# Variants of a minibinder against a Ktedonobacterales HTH hxlR-type protein

The target was an HTH hxlR-type domain-containing protein from Ktedonobacterales.

Target sequence: MLELIADKWTALIFALLERQPTRFNELQRAIDGISHKVLTQTLRNLEQRGIVQRKITPTNPPAVEYSLSPLGITLIPLMAMLRQWAEEHMEEVEQARLVYGEKEEKIYG

Starting minibinder sequence: MSKKEKKELRKIVRELAFGELSLFFYEKFLEDGEAKTPEEAEEMADETAEEVADAMMEILDAQ

Backbone model:
């Protein structure tokens, strides 16, 4: 359960960063319900894996922005295809679940 | 890309795919009325997303 929650936060953060570089507070505001601790850990994990990078802008005071790294950018078309596939085939996915569920009920009871 | 780097990339692709699909299916199962409660929708979405993500990774590995 805890791991599944982390994967969902990761996907939301990735989707926001694929649109534009974003500051920490902006990410937190955009993701309803994410805590500061969870956002920090998720960004750190993505940075460790080379998917996300931090940039410090030379403003006064300095600002920190997160963006997708060059490696992270290569994942954008894969995630877009995944979303598109799911949208196009949702009825088929639902139908398959219904047919399988009916077979299980007849067999087991 | 090294073998280690390919393994890490495959791992993050799987994680992102599962997360994206689970969030998508959750909303659709509630919207379509197939799930009656958020708890039911989450369980259905996670099961479906796991199966789809696994199948997708097997297909990608074959290419």
């Amino acid at each position: 359960m805890l791991e599944l929650i982390a994967d969902k936060w990761t996907a939301l953060i990735f989707a926001l960063l694929e649109r534009q570089p974003t500051r920490f507070n902006e990410l937190q505001r955009a993701i309803d319900g994410i805590s500061h601790k969870v956002l920090t850990q998720t960004l750190r994990n993505l940075e460790q894996r080379g998917i996300v990078q931090r940039k410090i802008t030379p403003t006064n005071p300095p600002a920190v922005e997160y963006s997708l790294s060059p490696l992270g950018i290569t994942l954008i078309p894969l995630m877009a295809m995944l979303r598109q596939w799911a949208e196009e085939h949702m009825e088929e996915v639902e139908q398959a679940r219904l047919v399988y569920g009916e077979k299980e009920e007849k067999i087991y009871g | 890309m090294s073998k280690k780097e390919k393994k890490e990339l495959r791992k993050i692709v799987r994680e992102l795919a599962f997360g994206e699909l689970s969030l998508f299916f959750y909303e659709k199962f509630l919207e379509d009325g197939e799930a009656k409660t958020p708890e039911e929708a989450e369980e259905m979405a996670d099961e479906t997303a796991e199966e789809v993500a696994d199948a997708m990774m097997e297909i990608l590995d074959a290419q």

Every structure and binding outcome described here was predicted computationally, and none was measured.

## Round 1: Phe25→Ile + Met44→Tyr

The binder carrying Phe25→Ile in helix 1 and Met44→Tyr in helix 2 ranked lower than the starting design. One edit removed an aromatic ring and the other added one, but neither design could be placed reliably on the target, so contacts offered no explanation. The starting design remained the reference, the best design so far and the basis for the next edit.

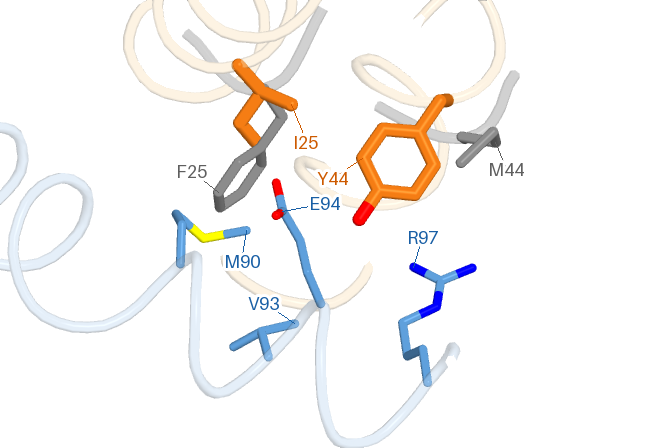
Binder edits Phe25→Ile + Met44→Tyr, with old side chains in gray, new ones in orange, and target Met90, Val93, Glu94 and Arg97 in blue. These views use one predicted model apiece and draw its polar contacts as dashes; the discussion ignores those that don't recur across predictions.

## Round 2: Glu34→Val

With Glu34→Val in the binder's loop, predicted affinity rose sharply. The previously uncertain complex now had a well-defined arrangement, in which Val34 rested against target Glu94. A glutamate in that spot would probably have been repelled by the target's carboxylate, whereas valine offered a small, uncharged surface. This variant became the reference.

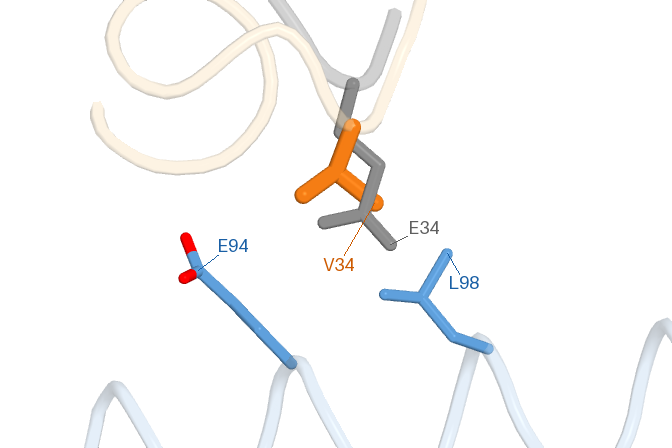
Binder edit Glu34→Val, shown with target Glu94 and Leu98.

## Round 3: Glu20→Met + Phe29→Glu

Computed binding went down steeply after Glu20→Met + Phe29→Glu, both in helix 1. In the reference, binder Glu20 lay against target Met79, Leu82 and Arg83, forming a salt bridge with the arginine, while binder Phe29 covered target Met90, Glu94 and Arg97. The variant had no dependable binding mode. Replacing a ring with an acid beside target Glu94 was a plausible cause, although the edits were not tested separately.

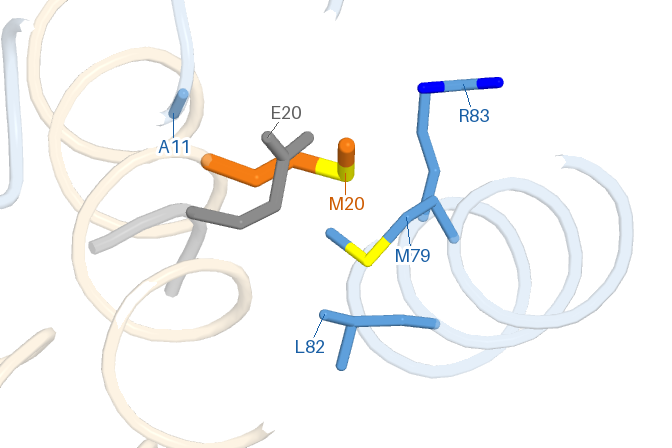
Binder edit Glu20→Met, shown with target Ala11, Met79, Leu82 and Arg83.

## Round 4: Leu21→Ile

The helix 1 edit Leu21→Ile ranked lower than the reference. Both isomers touched target Leu82, but the surrounding contacts shifted. Binder Phe25 and Met56 gained target Ala86 and Leu82, respectively, while binder Glu20 lost Leu82 and binder Phe29 lost target Met90. Isoleucine branches closer to the backbone, which may have altered how the helix sat on the target.

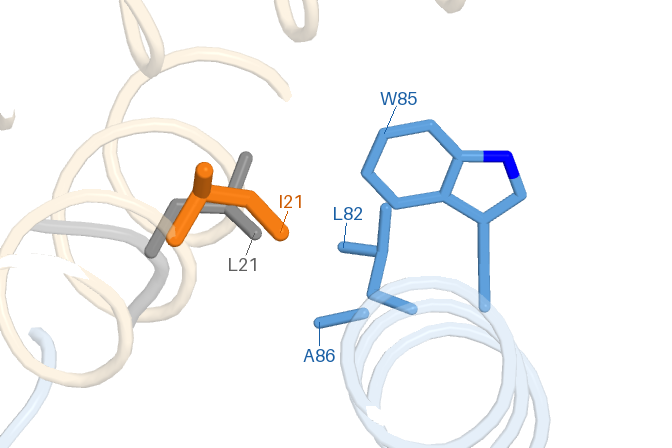
The binder's Leu21→Ile site beside target Leu82, Trp85 and Ala86.

## Round 5: Leu23→Gln

Predicted affinity fell sharply with Leu23→Gln in helix 1. The leucine had contacted target Lys8 and Leu12, and glutamine kept only Leu12. Binder Phe18 also moved from target Ile5 to Leu4, and binder Glu20 lost target Leu82. The polar amide probably could not reproduce the close fit of leucine's branched, nonpolar tip.

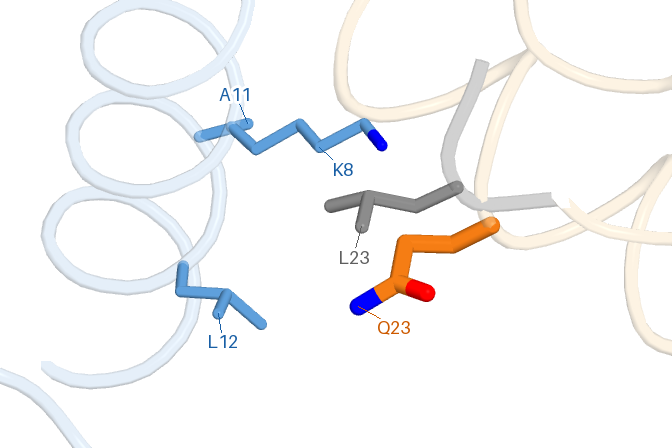
Binder edit Leu23→Gln, with target Lys8, Ala11 and Leu12.

## Round 6: Val52→Asp

When Val52→Asp was introduced in helix 2, computed binding went down. Either side chain lay against target Trp85, although the variant lost the contact between binder Phe18 and target Ile5. A carboxylate is costly to shield from water against an aromatic ring, which may explain why valine was preferred.

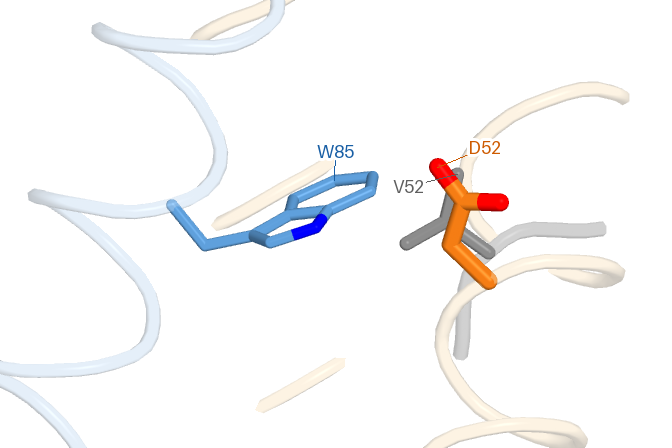
Binder edit Val52→Asp next to target Trp85.

## Round 7: Leu23→Phe

The variant with Leu23→Phe in helix 1 ranked far lower than the reference. Phenylalanine reached the same target residues as leucine, Lys8 and Leu12, while binder Glu20 lost its contact with target Met79. These small differences did not fully explain the drop. Together with the glutamine result, they suggested that the site depended on leucine's size and shape as well as its hydrophobicity.

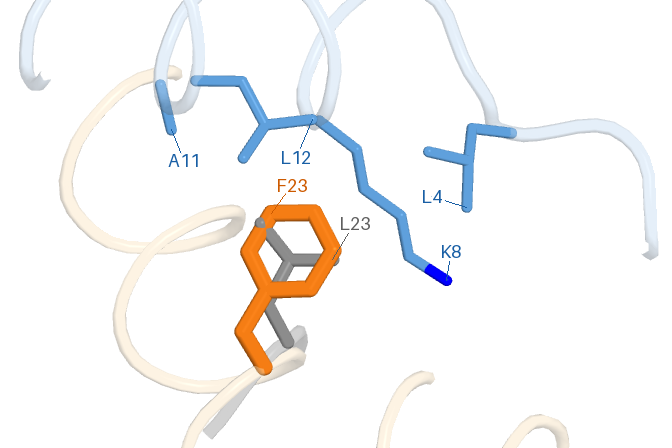
The binder's Leu23→Phe site with target Leu4, Lys8, Ala11 and Leu12.

## Round 8: Thr48→Ala

Thr48→Ala in helix 2 left predicted affinity essentially unchanged. Threonine's hydrogen bond to target Arg97 gave way to a simple packing contact, and binder Glu51 formed a salt bridge with the same arginine. Either the hydrogen bond contributed little or the new pairing made up for it. The reference kept Thr48.

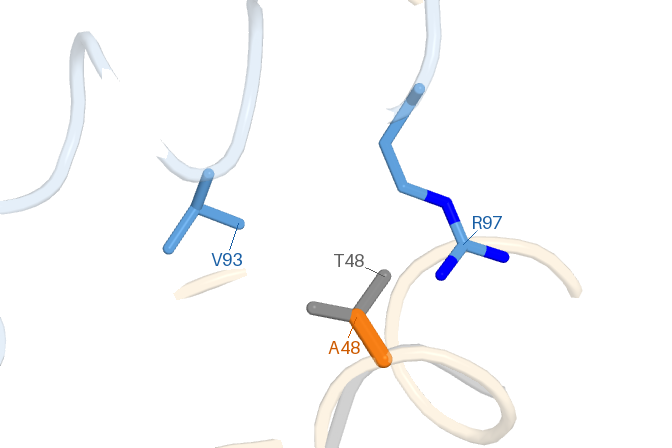
Binder edit Thr48→Ala, shown with target Val93 and Arg97.

## Round 9: Leu16→Asn

After Leu16→Asn in helix 1, computed binding went down by a wide margin. The leucine had nestled among target Thr10, Phe14 and Met79, and with asparagine the binder no longer had a reliable placement. Asparagine is shorter, polar and less suited to a helix, so the edit probably removed an important hydrophobic anchor.

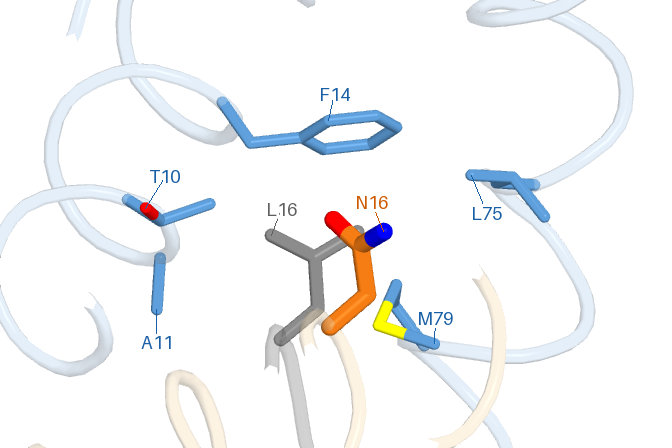
Binder edit Leu16→Asn among target Thr10, Ala11, Phe14, Leu75 and Met79.

## Round 10: Glu20→Phe

The helix 1 edit Glu20→Phe ranked far higher than the reference. Phenylalanine retained the contacts with target Met79, Leu82 and Arg83 but gave up the salt bridge to Arg83, and binder Phe18 shifted from target Ile5 to Leu4. Methionine, leucine and the stem of an arginine form a largely nonpolar surface, and covering it with a ring was apparently worth more than the charge pair. The new reference carried Phe20 and Val34.

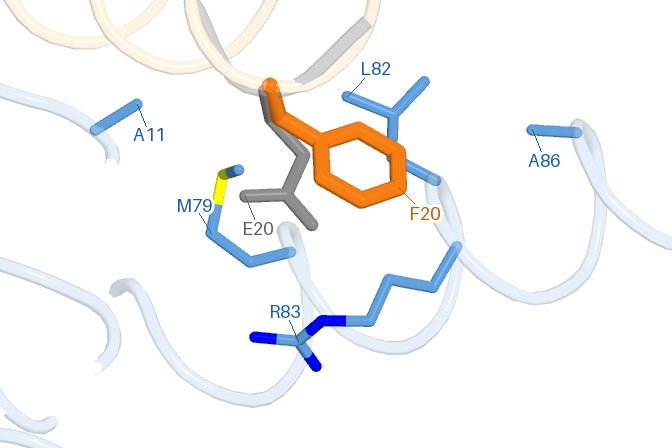
Binder edit Glu20→Phe among target Ala11, Met79, Leu82, Arg83 and Ala86.

## Round 11: Glu8→Trp

With Glu8→Trp, early in helix 1, predicted affinity fell steeply. Glutamate had formed a salt bridge with target Arg49, whereas tryptophan leaned on target Arg49 and Leu71. Farther away, binder Phe29 lost target Val93 and binder Thr48 gained packing against target Arg97. The bulky ring may have shifted the binder, and its added surface did not appear to compensate for the lost charge.

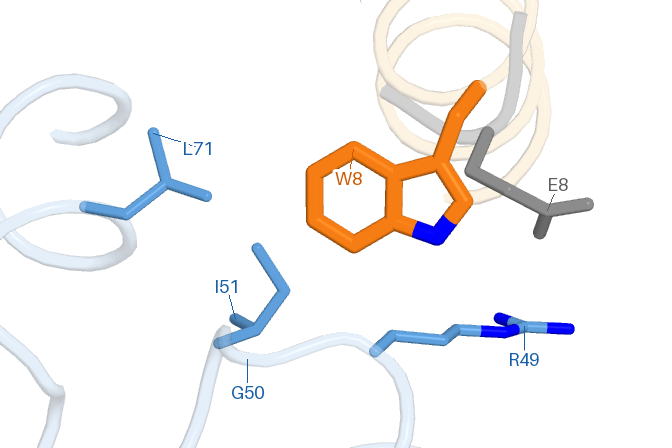
The binder's Glu8→Trp site with target Arg49, Gly50, Ile51 and Leu71.

## Round 12: Glu15→Lys + Asp46→Asn

Combining Glu15→Lys in helix 1 with Asp46→Asn in helix 2 sent computed binding down. Binder Glu15 had paired with target Arg49 while lying near the like-charged target Asp7. Lysine paired with Asp7 instead and touched target Thr10. At binder position 46, a salt bridge to target Lys8 became a hydrogen bond. Losing the original charge pairs may have outweighed the new one, but neither edit could be singled out.

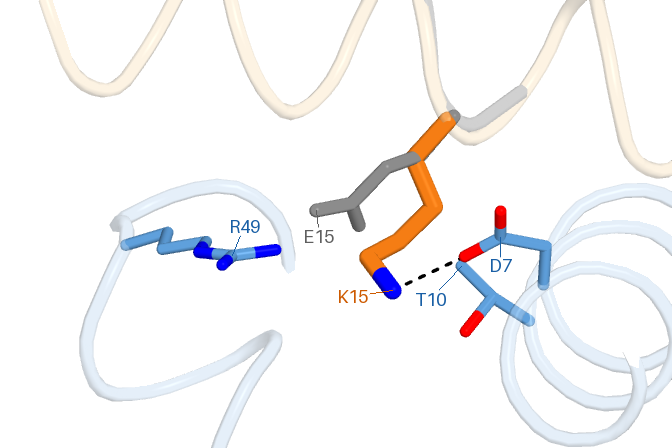
Binder edit Glu15→Lys, shown with target Asp7, Thr10 and Arg49.

## Round 13: Glu8→Arg + Ala17→Ile

The helix 1 pair Glu8→Arg + Ala17→Ile ranked lower than the reference. Binder Arg8 only grazed target Arg49, putting a like charge where there had been a salt bridge. Binder Ala17 had lightly brushed target Met79 and Leu82, and isoleucine pressed more fully on Leu82. Binder Met56 gained target Leu82 and Trp85, while binder Phe20 exchanged target Met79 for Ala86. The charge reversal, the repacking or both could have been responsible.

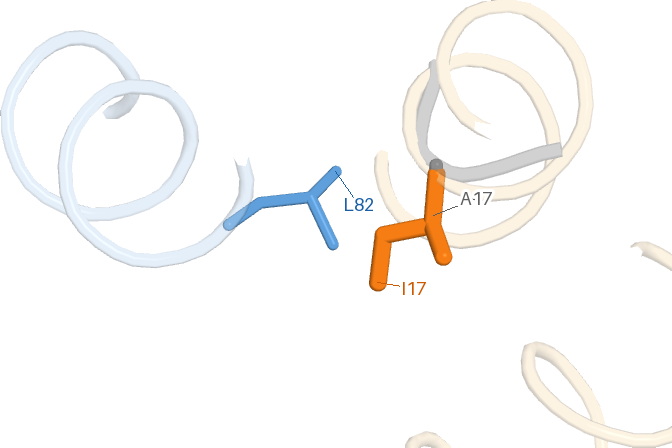
Binder edit Ala17→Ile next to target Leu82.

## Round 14: Thr48→Arg

A large fall in predicted affinity followed Thr48→Arg in helix 2. The new side chain lay against target Arg97 without threonine's hydrogen bond. Since alanine had lost that bond at no apparent cost, the likelier problem was a long, positively charged residue beside another arginine.

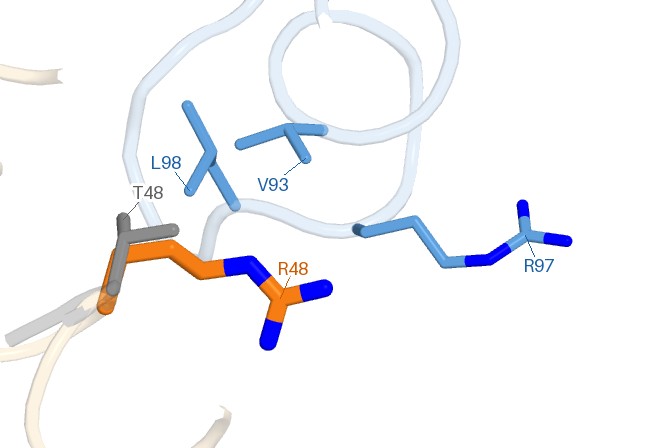
Binder edit Thr48→Arg, with target Val93, Arg97 and Leu98.

## Round 15: Phe24→Lys

Computed binding went down sharply for Phe24→Lys in helix 1. The ring had spanned target Ala86, Glu87 and Met90, whereas lysine scarcely reached Met90. Binder Phe29 also lost target Met90 and Val93. Binder Phe20 gained target Ala86, and binder Lys28 gained a salt bridge to target Glu91 and a contact with Glu94, but these seemed a poor substitute for aromatic packing around Met90.

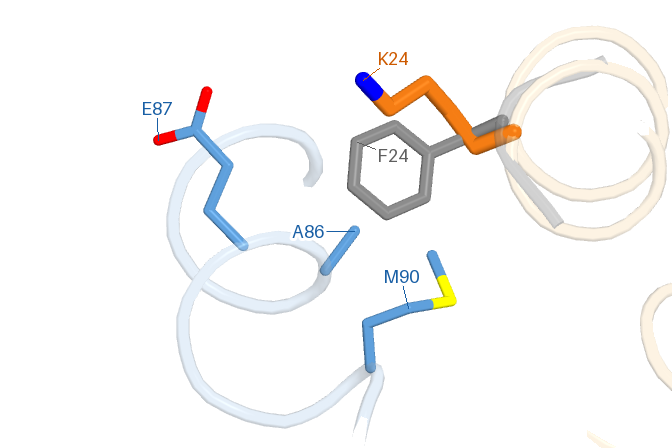
The binder's Phe24→Lys site beside target Ala86, Glu87 and Met90.

## Round 16: Gly19→Lys

The design with Gly19→Lys in helix 1 ranked far lower. Glycine had made only glancing contact with target Asp7, Lys8 and Ala11, and the lysine variant could not be positioned with confidence. The absence of a side chain probably let the binder helix approach the target closely. Lysine would have crowded that gap and brought a positive charge near target Lys8.

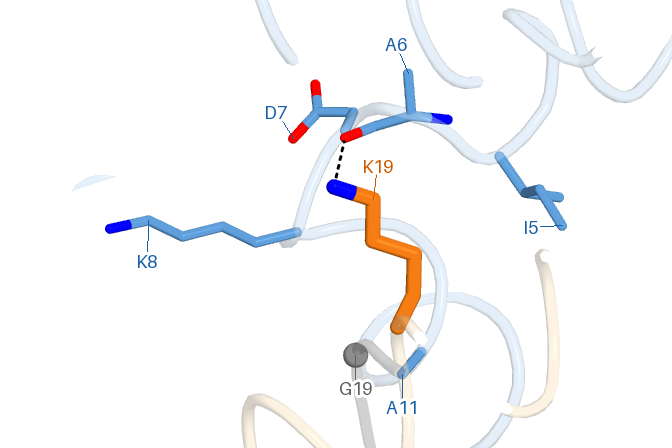
Binder edit Gly19→Lys, shown with target Ile5, Ala6, Asp7, Lys8 and Ala11.

## Round 17: Lys28→Trp

Predicted affinity fell far below that of the reference with Lys28→Trp in helix 1. Lysine had touched target Met90. Tryptophan kept that contact, added target Glu91 and formed a hydrogen bond to target Glu94, while binder Asp32 lost its contact with Glu94. The contacts did not readily explain the result, though removing a positive charge near these glutamates may have mattered.

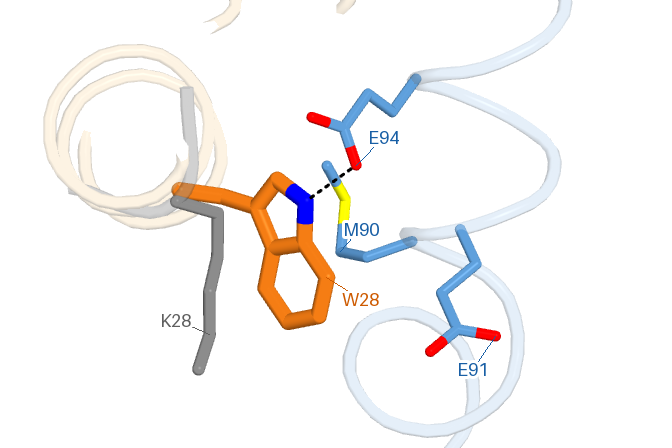
Binder edit Lys28→Trp, with target Met90, Glu91 and Glu94.

## Round 18: Ile12→Phe + Met56→Phe

With Ile12→Phe in helix 1 and Met56→Phe in helix 2, computed binding went up. Binder Ile12 had contacted target Arg49 and Ile51, and phenylalanine additionally reached target Thr10, Leu46 and Leu75. Binder Met56 had only skimmed target Leu82, whereas Phe56 settled against target Leu78 and Leu82.

Binder Leu16 and Leu60 also gained target Ala11 and Leu78, respectively, although the salt bridge from binder Glu8 to target Arg49 was lost. Fuller coverage of nonpolar surface probably accounted for the gain, but each edit's share was unknown. Both were carried into the reference.

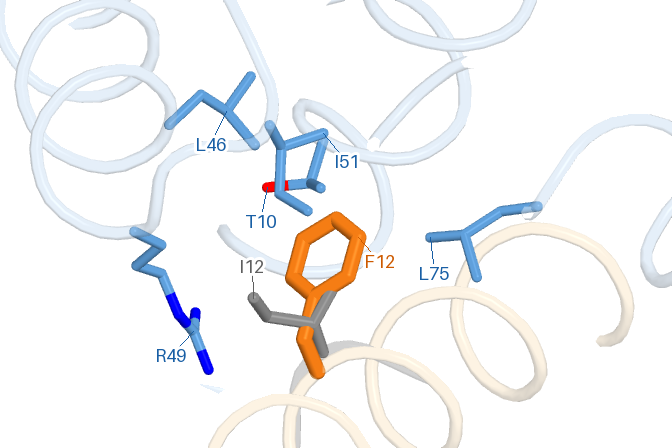
Binder edit Ile12→Phe among target Thr10, Leu46, Arg49, Ile51 and Leu75.

## Round 19: Asp46→Glu

Asp46→Glu in helix 2 ranked about level with the reference. Both acids formed a salt bridge with target Lys8, whose flexible side chain presumably accommodated the difference in length. The reference kept Asp46.

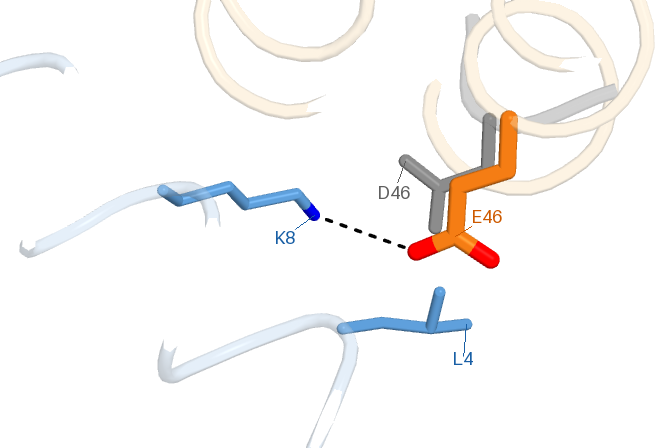
Binder edit Asp46→Glu, shown with target Leu4 and Lys8.

## The final design and what the predictions favored

The best design was that of round 18, which carried Ile12→Phe + Glu20→Phe + Glu34→Val + Met56→Phe. It ranked far higher than the starting design, and its interface was predicted with confidence.

Final minibinder sequence: MSKKEKKELRKFVRELAFGFLSLFFYEKFLEDGVAKTPEEAEEMADETAEEVADAFMEILDAQ

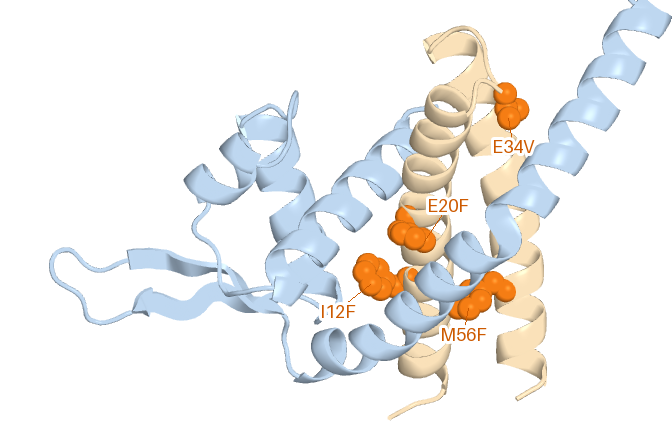
The whole final complex, with the target in pale blue, the binder in pale orange and the side chains that differ from the start as orange spheres.

The predictions favored a long hydrophobic face on binder helix 1. Phe12 and Leu16 covered the region around target Thr10, Phe14 and Leu75, binder Phe20 lay across target Met79, Leu82 and Arg83, and binder Phe24, Phe25 and Phe29 gathered around target Met90. Binder Val34 supplied an uncharged contact with target Glu94 and Leu98, while binder Val52 and Phe56 extended the nonpolar surface to target Trp85, Leu78 and Leu82. Shape appeared to matter too, with glycine preferred at binder position 19 and leucine at 21 and 23.

Around this core, the favored designs kept complementary charges: binder Glu8 and Glu15 toward target Arg49, either acid at binder position 46 for target Lys8, and binder Lys28 near target Glu91 and Glu94. Binder position 48 accepted a small, neutral threonine or alanine beside target Arg97.

The predictions disfavored polar or charged replacements at binder positions 16, 23, 24 and 52, glutamate at 20 or 34, and long basic side chains at 19 or 48. They also disfavored tryptophan at the charged positions 8 and 28, despite its added contacts, and phenylalanine at 23. Larger rings were favored only where the target appeared to offer nonpolar surface and room to receive them.